Mutational analysis of a nanobody against a DUF192 domain-containing protein

A phenylalanine, set between a methionine and a pair of arginines in a loop following a short helix, was the most distinctive residue of the site studied here. The target was a DUF192 domain-containing protein from Alphaproteobacteria, and the binder was a nanobody. All structures and binding effects described here were computed, and none was measured in the laboratory.

Target sequence: MPYVPLYVSSGNQRHRFDVQVADTPARQAIGLMFRRELAPSRGMLFDFSPGRVVRMWMKNTLVPLDMVFTDRGGHILWIEDMAEPGSLVPRGPSVPVFAVLELVGGTCSRLGIRVGDKLSHDLFKLAPVHPEASVREN

Starting nanobody: QVQLQESGGGLVEAGGSLRLSCLGSGLFSSLDATGWFRQAPGKEREFVASIIEVFGEINYADSVKGRFTISRDNAKNTVYLQMSSLKPEDTAVYYCAGYKAGYDDVWGQGTQVTVSS

A model of the two together, with the target as the first chain:
Amino acid sequence: MPYVPLYVSSGNQRHRFDVQVADTPARQAIGLMFRRELAPSRGMLFDFSPGRVVRMWMKNTLVPLDMVFTDRGGHILWIEDMAEPGSLVPRGPSVPVFAVLELVGGTCSRLGIRVGDKLSHDLFKLAPVHPEASVREN
Amino acid sequence: QVQLQESGGGLVEAGGSLRLSCLGSGLFSSLDATGWFRQAPGKEREFVASIIEVFGEINYADSVKGRFTISRDNAKNTVYLQMSSLKPEDTAVYYCAGYKAGYDDVWGQGTQVTVSS
Repeated sequence: MPYVPLYVSSGNQRHRFDVQVADTPARQAIGLMFRRELAPSRGMLFDFSPGRVVRMWMKNTLVPLDMVFTDRGGHILWIEDMAEPGSLVPRGPSVPVFAVLELVGGTCSRLGIRVGDKLSHDLFKLAPVHPEASVREN
Repeated sequence: QVQLQESGGGLVEAGGSLRLSCLGSGLFSSLDATGWFRQAPGKEREFVASIIEVFGEINYADSVKGRFTISRDNAKNTVYLQMSSLKPEDTAVYYCAGYKAGYDDVWGQGTQVTVSS
């Protein structure tokens, strides 16, 4: 599966990552499981369009990860810093998210990536809003 | 019911070769990811190799790179671990583990590999 560019805009800086996209249920369930190494400039973008509440975990994950949760515009809603390898603790916000970006653990701290920063990728440019989904209530 | 079965273990001299097999049955005749792990007496279970079918990725522990090769034969529903240039420190029980989305992980019962000097 090829790597594609993704950018994170933070302050006056724009950080490039090369990501694989988890766009099927099977790819999303596996994620970065069983990966011995993850290069610092590489990651995985989980496509949860059109949006839902998600919980991410570190099952079968051998390297520490940062988990970056976004809205449909690619704005960062929540960052889970340095998730521990093998942890089964579910991580994530209680609101619907459109995507999750997983990076090598510590990347967000090192680069100053914070809540409110923005991801740039084709996923965020073309996703239509479904009118019925936007009006659903608890 | 056994859903993953390892085979191909045994006694081999240092420098020799073995091929381990992991046969999947039923729902686990197709997997989203498959891994080989090993455990020597008195040690923790350690990762050896993986094949991640849904991404087309293969990974190895540093201690086995260049000596072991993981592969899959879809016609036989089998994942192989070809081990070459075996060392006494490769002595362990070898386990295959399988993952399929929507199901709990499955582990085989293990196969013993003993490498004599």

Residues were numbered sequentially along each chain, without an antibody numbering scheme. In the starting model, the target's phenylalanine, F34, was surrounded by binder residues A33, F37, S50 and I52. The nanobody's CDR2 reached target M1, Q20 and M44 and the helix bearing R27 and I30, while CDR3 met the same helix and the loop residues K59 and N60. Each variant was made from the running best and compared with it.

1. For the G102Y variant, predicted affinity for the target rose relative to the starting design. The CDR3 glycine had made no stable contact, whereas the tyrosine lay against target P25 in the helix. Aromatic rings sit well on proline, so the added nonpolar contact was a plausible source of the gain. Elsewhere, binder F47 replaced A33 and I52 against target F34, and binder F55 lost contact with target I30. G102Y was carried forward.

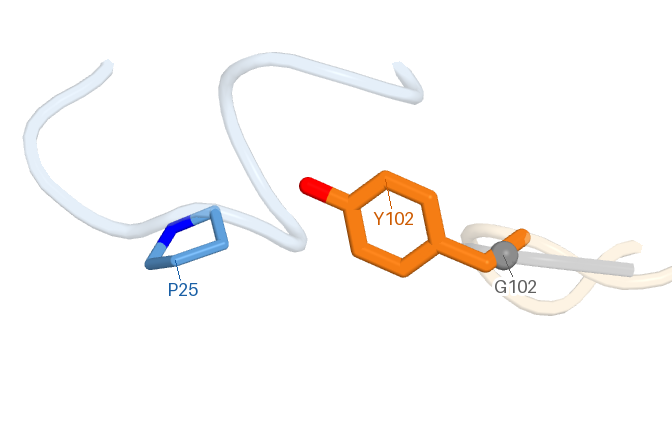
G102Y is shown with target P25, with the old side chain in gray, the new one in orange and target residues in blue. These views use one predicted model apiece and draw its polar contacts as dashes; the discussion ignores those that don't recur across predictions.

2. The CDR2 mutation E57Y weakened predicted binding. The binder's glutamate had formed a hydrogen bond with target Q20 and rested against target R35; the tyrosine kept only the R35 contact. An acidic group probably suited this position because it could accept a hydrogen bond from glutamine while lying near a positive charge. Binder A33 and I52 returned to target F34, but other contacts were lost, including that of binder A101 with target A26. E57 was retained.

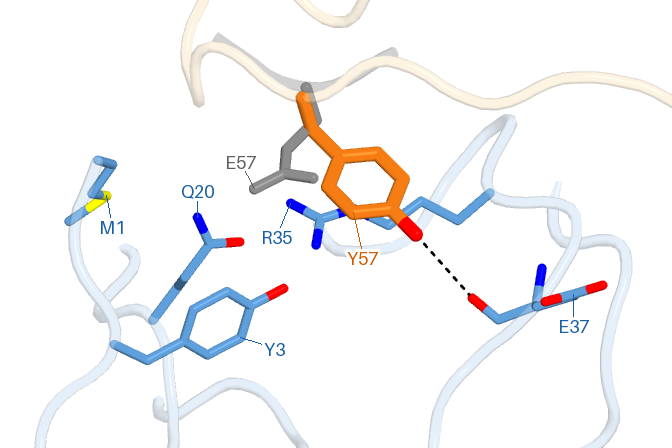
E57Y is shown with target M1, Y3, Q20, R35 and E37.

3. The V54K+F55Y variant showed greatly reduced predicted binding, and no reliable pose was obtained. In CDR2 of the running best, V54 had contacted target R27 and I30 and hydrogen-bonded to R27 through its backbone. Binder F55 had lain among target M1, A22, R27, G31 and M44, with a main-chain hydrogen bond to M1. A lysine could have been repelled by R27, and a tyrosine hydroxyl could have fitted poorly in largely nonpolar surroundings, but the two effects were not separated. The pair was discarded.

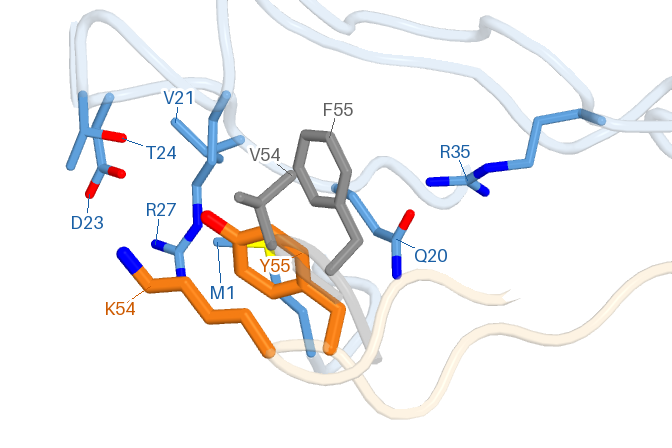
V54K+F55Y is laid onto the earlier design's pose, with target M1, Q20, V21, D23, T24, R27 and R35.

4. For the F55L variant, predicted affinity fell sharply, and the complex could not be modelled with confidence. Leucine preserved the hydrophobic character of this CDR2 position but lacked the broad, flat ring that had extended between target M1, R27 and M44. Methionine and arginine side chains both associate readily with aromatic faces, which suggested that hydrophobicity alone was insufficient here. F55 was retained.

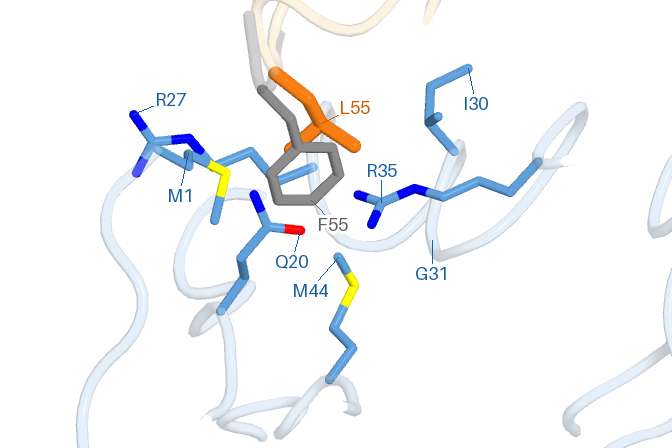
F55L is shown with target M1, Q20, R27, I30, G31, R35 and M44.

5. The CDR2 mutation N59T strengthened predicted binding. The binder's asparagine had hydrogen-bonded to the backbone of target F34 and R36 and touched R35, whereas the threonine simply rested against R36. Binder A33 regained target F34 and binder F55 regained target I30, while framework residues F37 and F47 withdrew from F34. Threonine, being β-branched, may have steadied its strand and allowed the nanobody to settle differently, although the contacts did not clearly explain a gain made at the cost of hydrogen bonds. N59T joined G102Y in the running best.

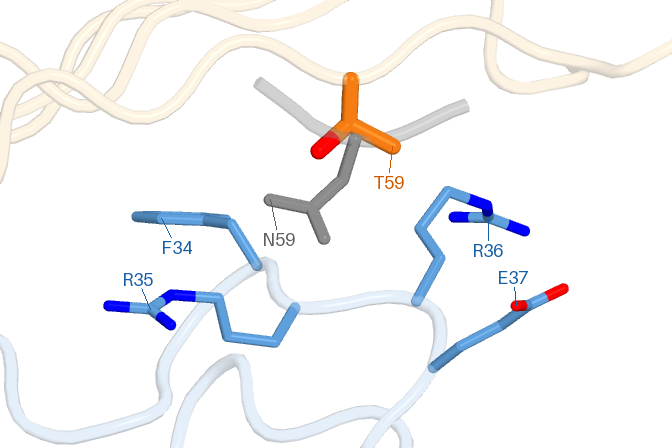
N59T is shown with target F34, R35, R36 and E37.

6. The V54A+K100R variant showed much weaker predicted binding and yielded no dependable pose. Alanine removed the methyl groups with which CDR2 residue V54 could cover target R27 and I30, while K100, in CDR3, had made no stable contact. Loss of the valine's nonpolar surface was the more obvious explanation, but an effect of the arginine could not be excluded. Neither mutation was kept.

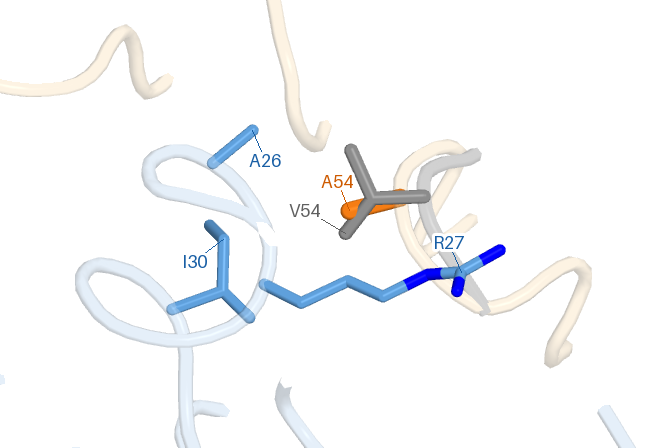
V54A is shown with target A26, R27 and I30.

7. For the I52L+Y99R variant, predicted affinity dropped steeply, and the nanobody could not be placed reliably. Binder I52 in CDR2 had contacted target F34, and binder Y99 in CDR3 had covered target I30, M33 and F34. Arginine brought a charge to this hydrophobic patch, near target K59, while leucine altered the branching of a side chain beside F34. Either change could have disturbed the fit, and both were discarded.

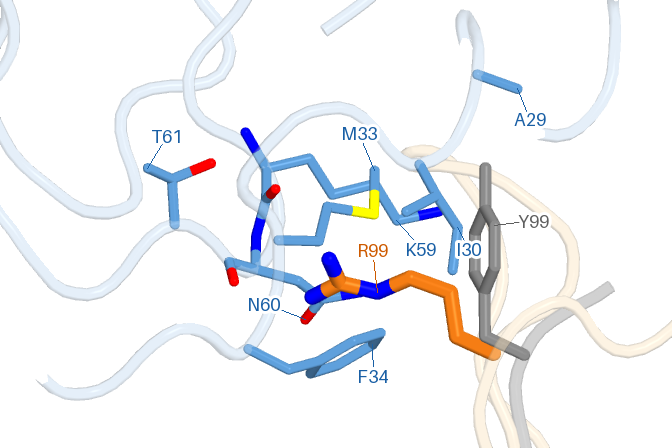
Y99R is laid onto the earlier design's pose, with target A29, I30, M33, F34, K59, N60 and T61.

8. The paired CDR2 mutations F55L+E57Q greatly weakened predicted binding, leaving no credible pose. The variant lacked both the ring that had lain among target M1, R27, I30 and M44 and the negative charge beside target R35. Glutamine could in principle still have hydrogen-bonded to target Q20. Because F55L alone had already been severely damaging, the result said little about E57Q. The running best was unchanged.

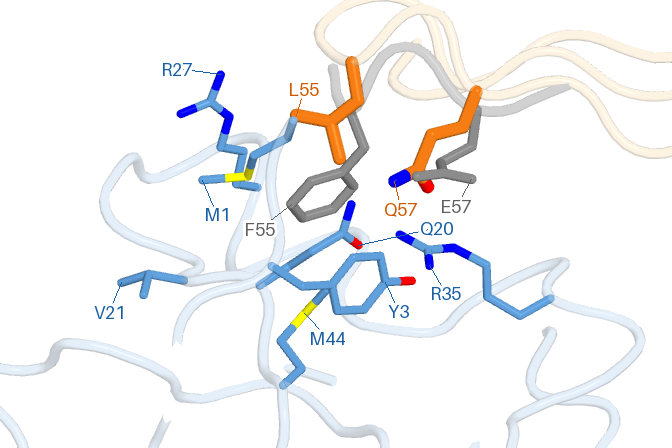
F55L+E57Q is laid onto the earlier design's pose, with target M1, Y3, Q20, V21, R27, R35 and M44.

9. The G56R variant showed reduced predicted binding. The CDR2 glycine had made no stable contact, and the arginine only grazed target M1. Binder T59 lost target R36, while framework contacts reappeared, including a salt bridge between binder K65 and target E37. Glycine may have permitted a turn geometry that positioned the neighbouring F55, or the added charge may have been unfavourable near the target's arginines. G56 was retained.

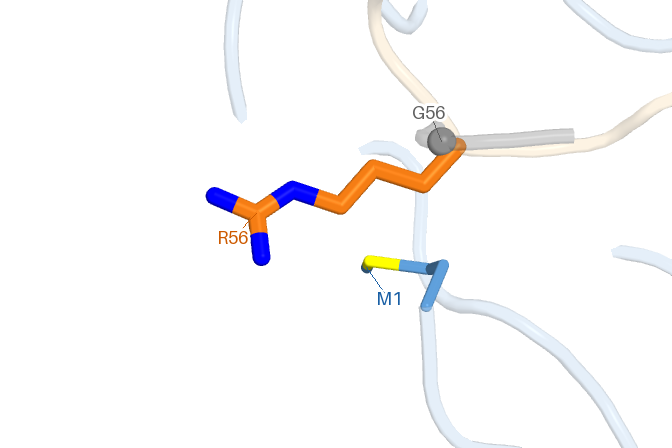
G56R is shown with target M1.

10. For the F55W variant, predicted affinity declined. The larger CDR2 ring kept target M1, R27 and M44, reached Q20, V21 and A22, and hydrogen-bonded to the backbone of G31. However, the contact with target I30 and the main-chain hydrogen bond to M1 were lost. Tryptophan was tolerated better than leucine had been, consistent with a preference for an aromatic ring, but its bulk probably displaced the loop. It was not adopted.

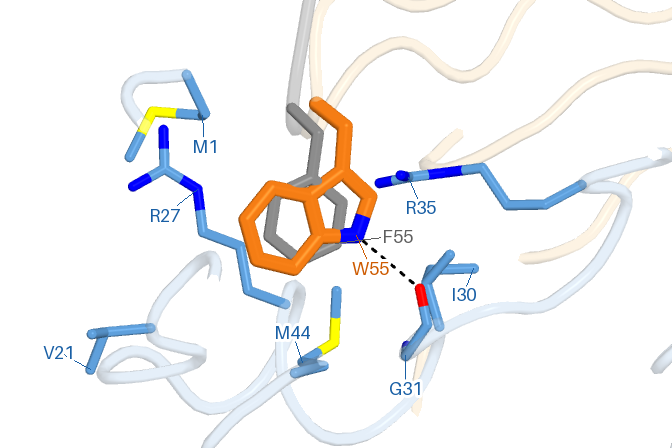
F55W is shown with target M1, V21, R27, I30, G31, R35 and M44.

11. The CDR2 mutation F55L, now made alone in the design carrying N59T, greatly weakened predicted binding. As before, no trustworthy pose emerged once the ring contacting target M1, R27, I30 and M44 was removed. The apparent need for an aromatic side chain therefore held with either asparagine or threonine at binder position 59, and F55 remained.

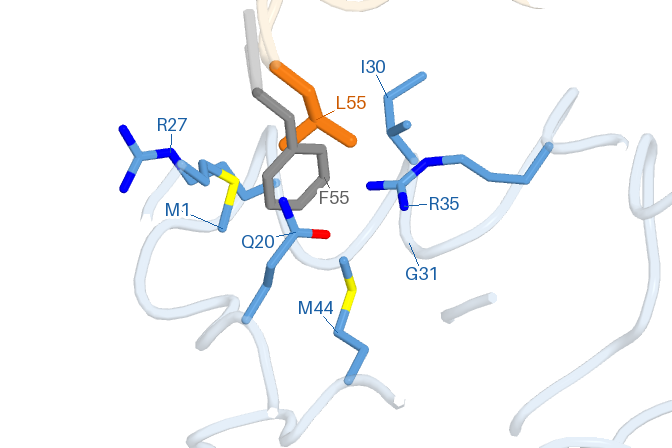
F55L is shown with target M1, Q20, R27, I30, G31, R35 and M44.

12. The E57L+D104Q variant showed markedly reduced predicted binding. Like tyrosine before it, leucine at CDR2 position 57 stayed against target R35 but lost the hydrogen bond to Q20. In CDR3, D104 had only brushed target K59, and the glutamine made no stable contact. Binder Y102 regained target P25, while binder T59 lost target R36. Removing two acidic groups facing a basic surface plausibly accounted for the decline, although their shares were unresolved. The pair was discarded.

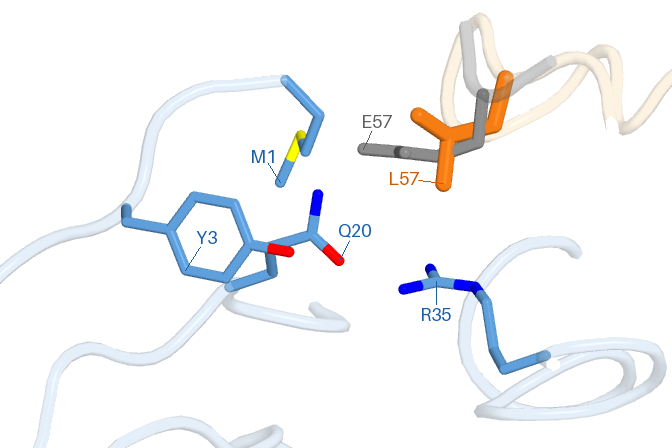
E57L is shown with target M1, Y3, Q20 and R35.

13. For the Y103K+D105E variant, predicted affinity increased. In CDR3, Y103 had made marginal contact with target K59, and D105 had formed a salt bridge with that lysine and a hydrogen bond with target N60. Neither replacement engaged the target consistently. Binder Y102 gained a contact with target A29, and binder T59 lost target R36. CDR3 may have rearranged toward the helix, but the contacts did not account well for the improvement, and neither mutation could be credited alone. Both were carried forward.

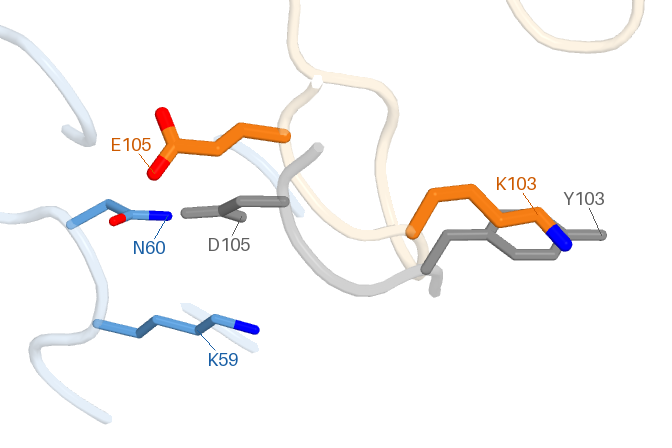
Y103K+D105E is shown with target K59 and N60.

14. The CDR1 mutation D32E weakened predicted binding. The aspartate had rested against target I30; the longer glutamate kept this contact and also reached target A26, while binder T59 recovered target R36. These additions did not explain the decline, although extending a flexible, charged side chain over a nonpolar helical face may have carried a desolvation cost. D32 was retained.

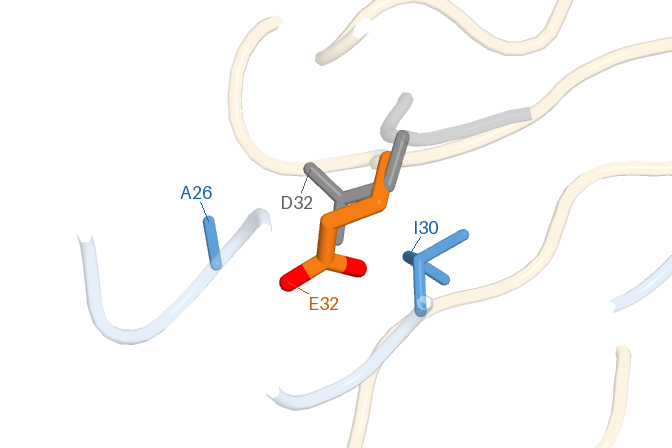
D32E is shown with target A26 and I30.

15. The A33I variant showed reduced predicted binding. The CDR1 alanine had touched target F34, and the isoleucine contacted both F34 and I30. At the same time, binder I52 lost its contact with F34. The larger side chain thus appeared to crowd a space already shared by its neighbours, and the alanine was kept.

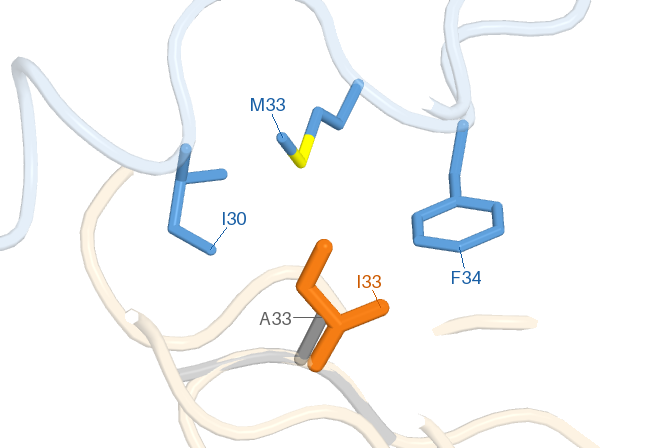
A33I is shown with target I30, M33 and F34.

16. For the I52W variant, predicted affinity fell substantially, and no convincing pose was found. The CDR2 isoleucine had lain directly against target F34, where a rigid indole was probably too large to fit. Together with A33I, this suggested that there was little spare room around F34. The mutation was discarded.

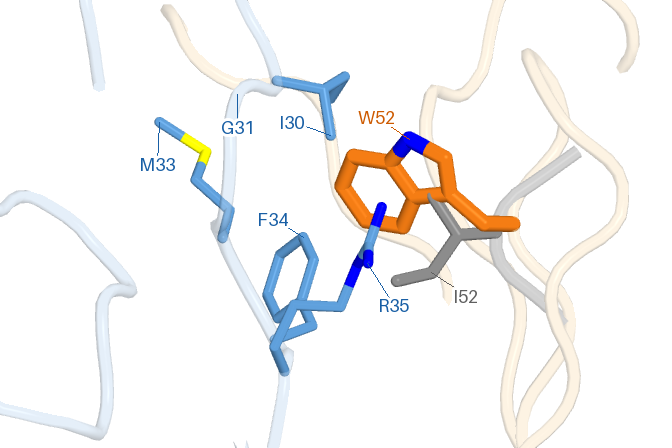
I52W is laid onto the earlier design's pose, with target I30, G31, M33, F34 and R35.

The best design overall carried N59T+G102Y+Y103K+D105E. It was predicted to bind far better than the starting nanobody, although its interface was modelled with only moderate confidence.

Final nanobody: QVQLQESGGGLVEAGGSLRLSCLGSGLFSSLDATGWFRQAPGKEREFVASIIEVFGEITYADSVKGRFTISRDNAKNTVYLQMSSLKPEDTAVYYCAGYKAYKDEVWGQGTQVTVSS

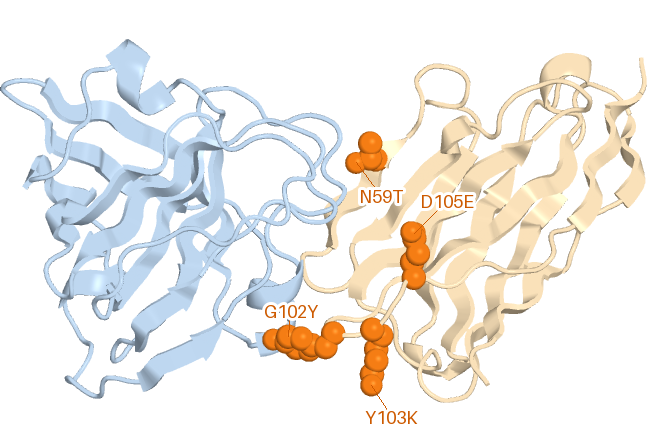
The whole final complex is shown with the target in pale blue, the binder in pale orange and the side chains that differ from the start as orange spheres.

The predictions favoured a binder that fitted closely over two largely nonpolar regions of this target. In the first, bounded by target M1, R27, I30 and M44, phenylalanine at binder position 55 was preferred to both leucine and tryptophan. Beside it, glycine was preferred to arginine at 56, and valine suited 54, although it was only replaced in pairs. The second region, target I30, M33 and F34, was covered by a small residue at binder position 33, isoleucine at 52 and tyrosine at 99, the last also tested only in a pair.

Around these regions, the predictions favoured glutamate at binder position 57, which in the final model hydrogen-bonded to target Q20 and formed a salt bridge with R35. They also favoured aspartate at 32, threonine at 59 and tyrosine at 102 against the target helix, whereas the polar contacts with target K59 and N60 appeared dispensable. The changes to avoid were losing the ring at 55, replacing the acid at 57 with a hydrophobic residue, and adding bulk around target F34.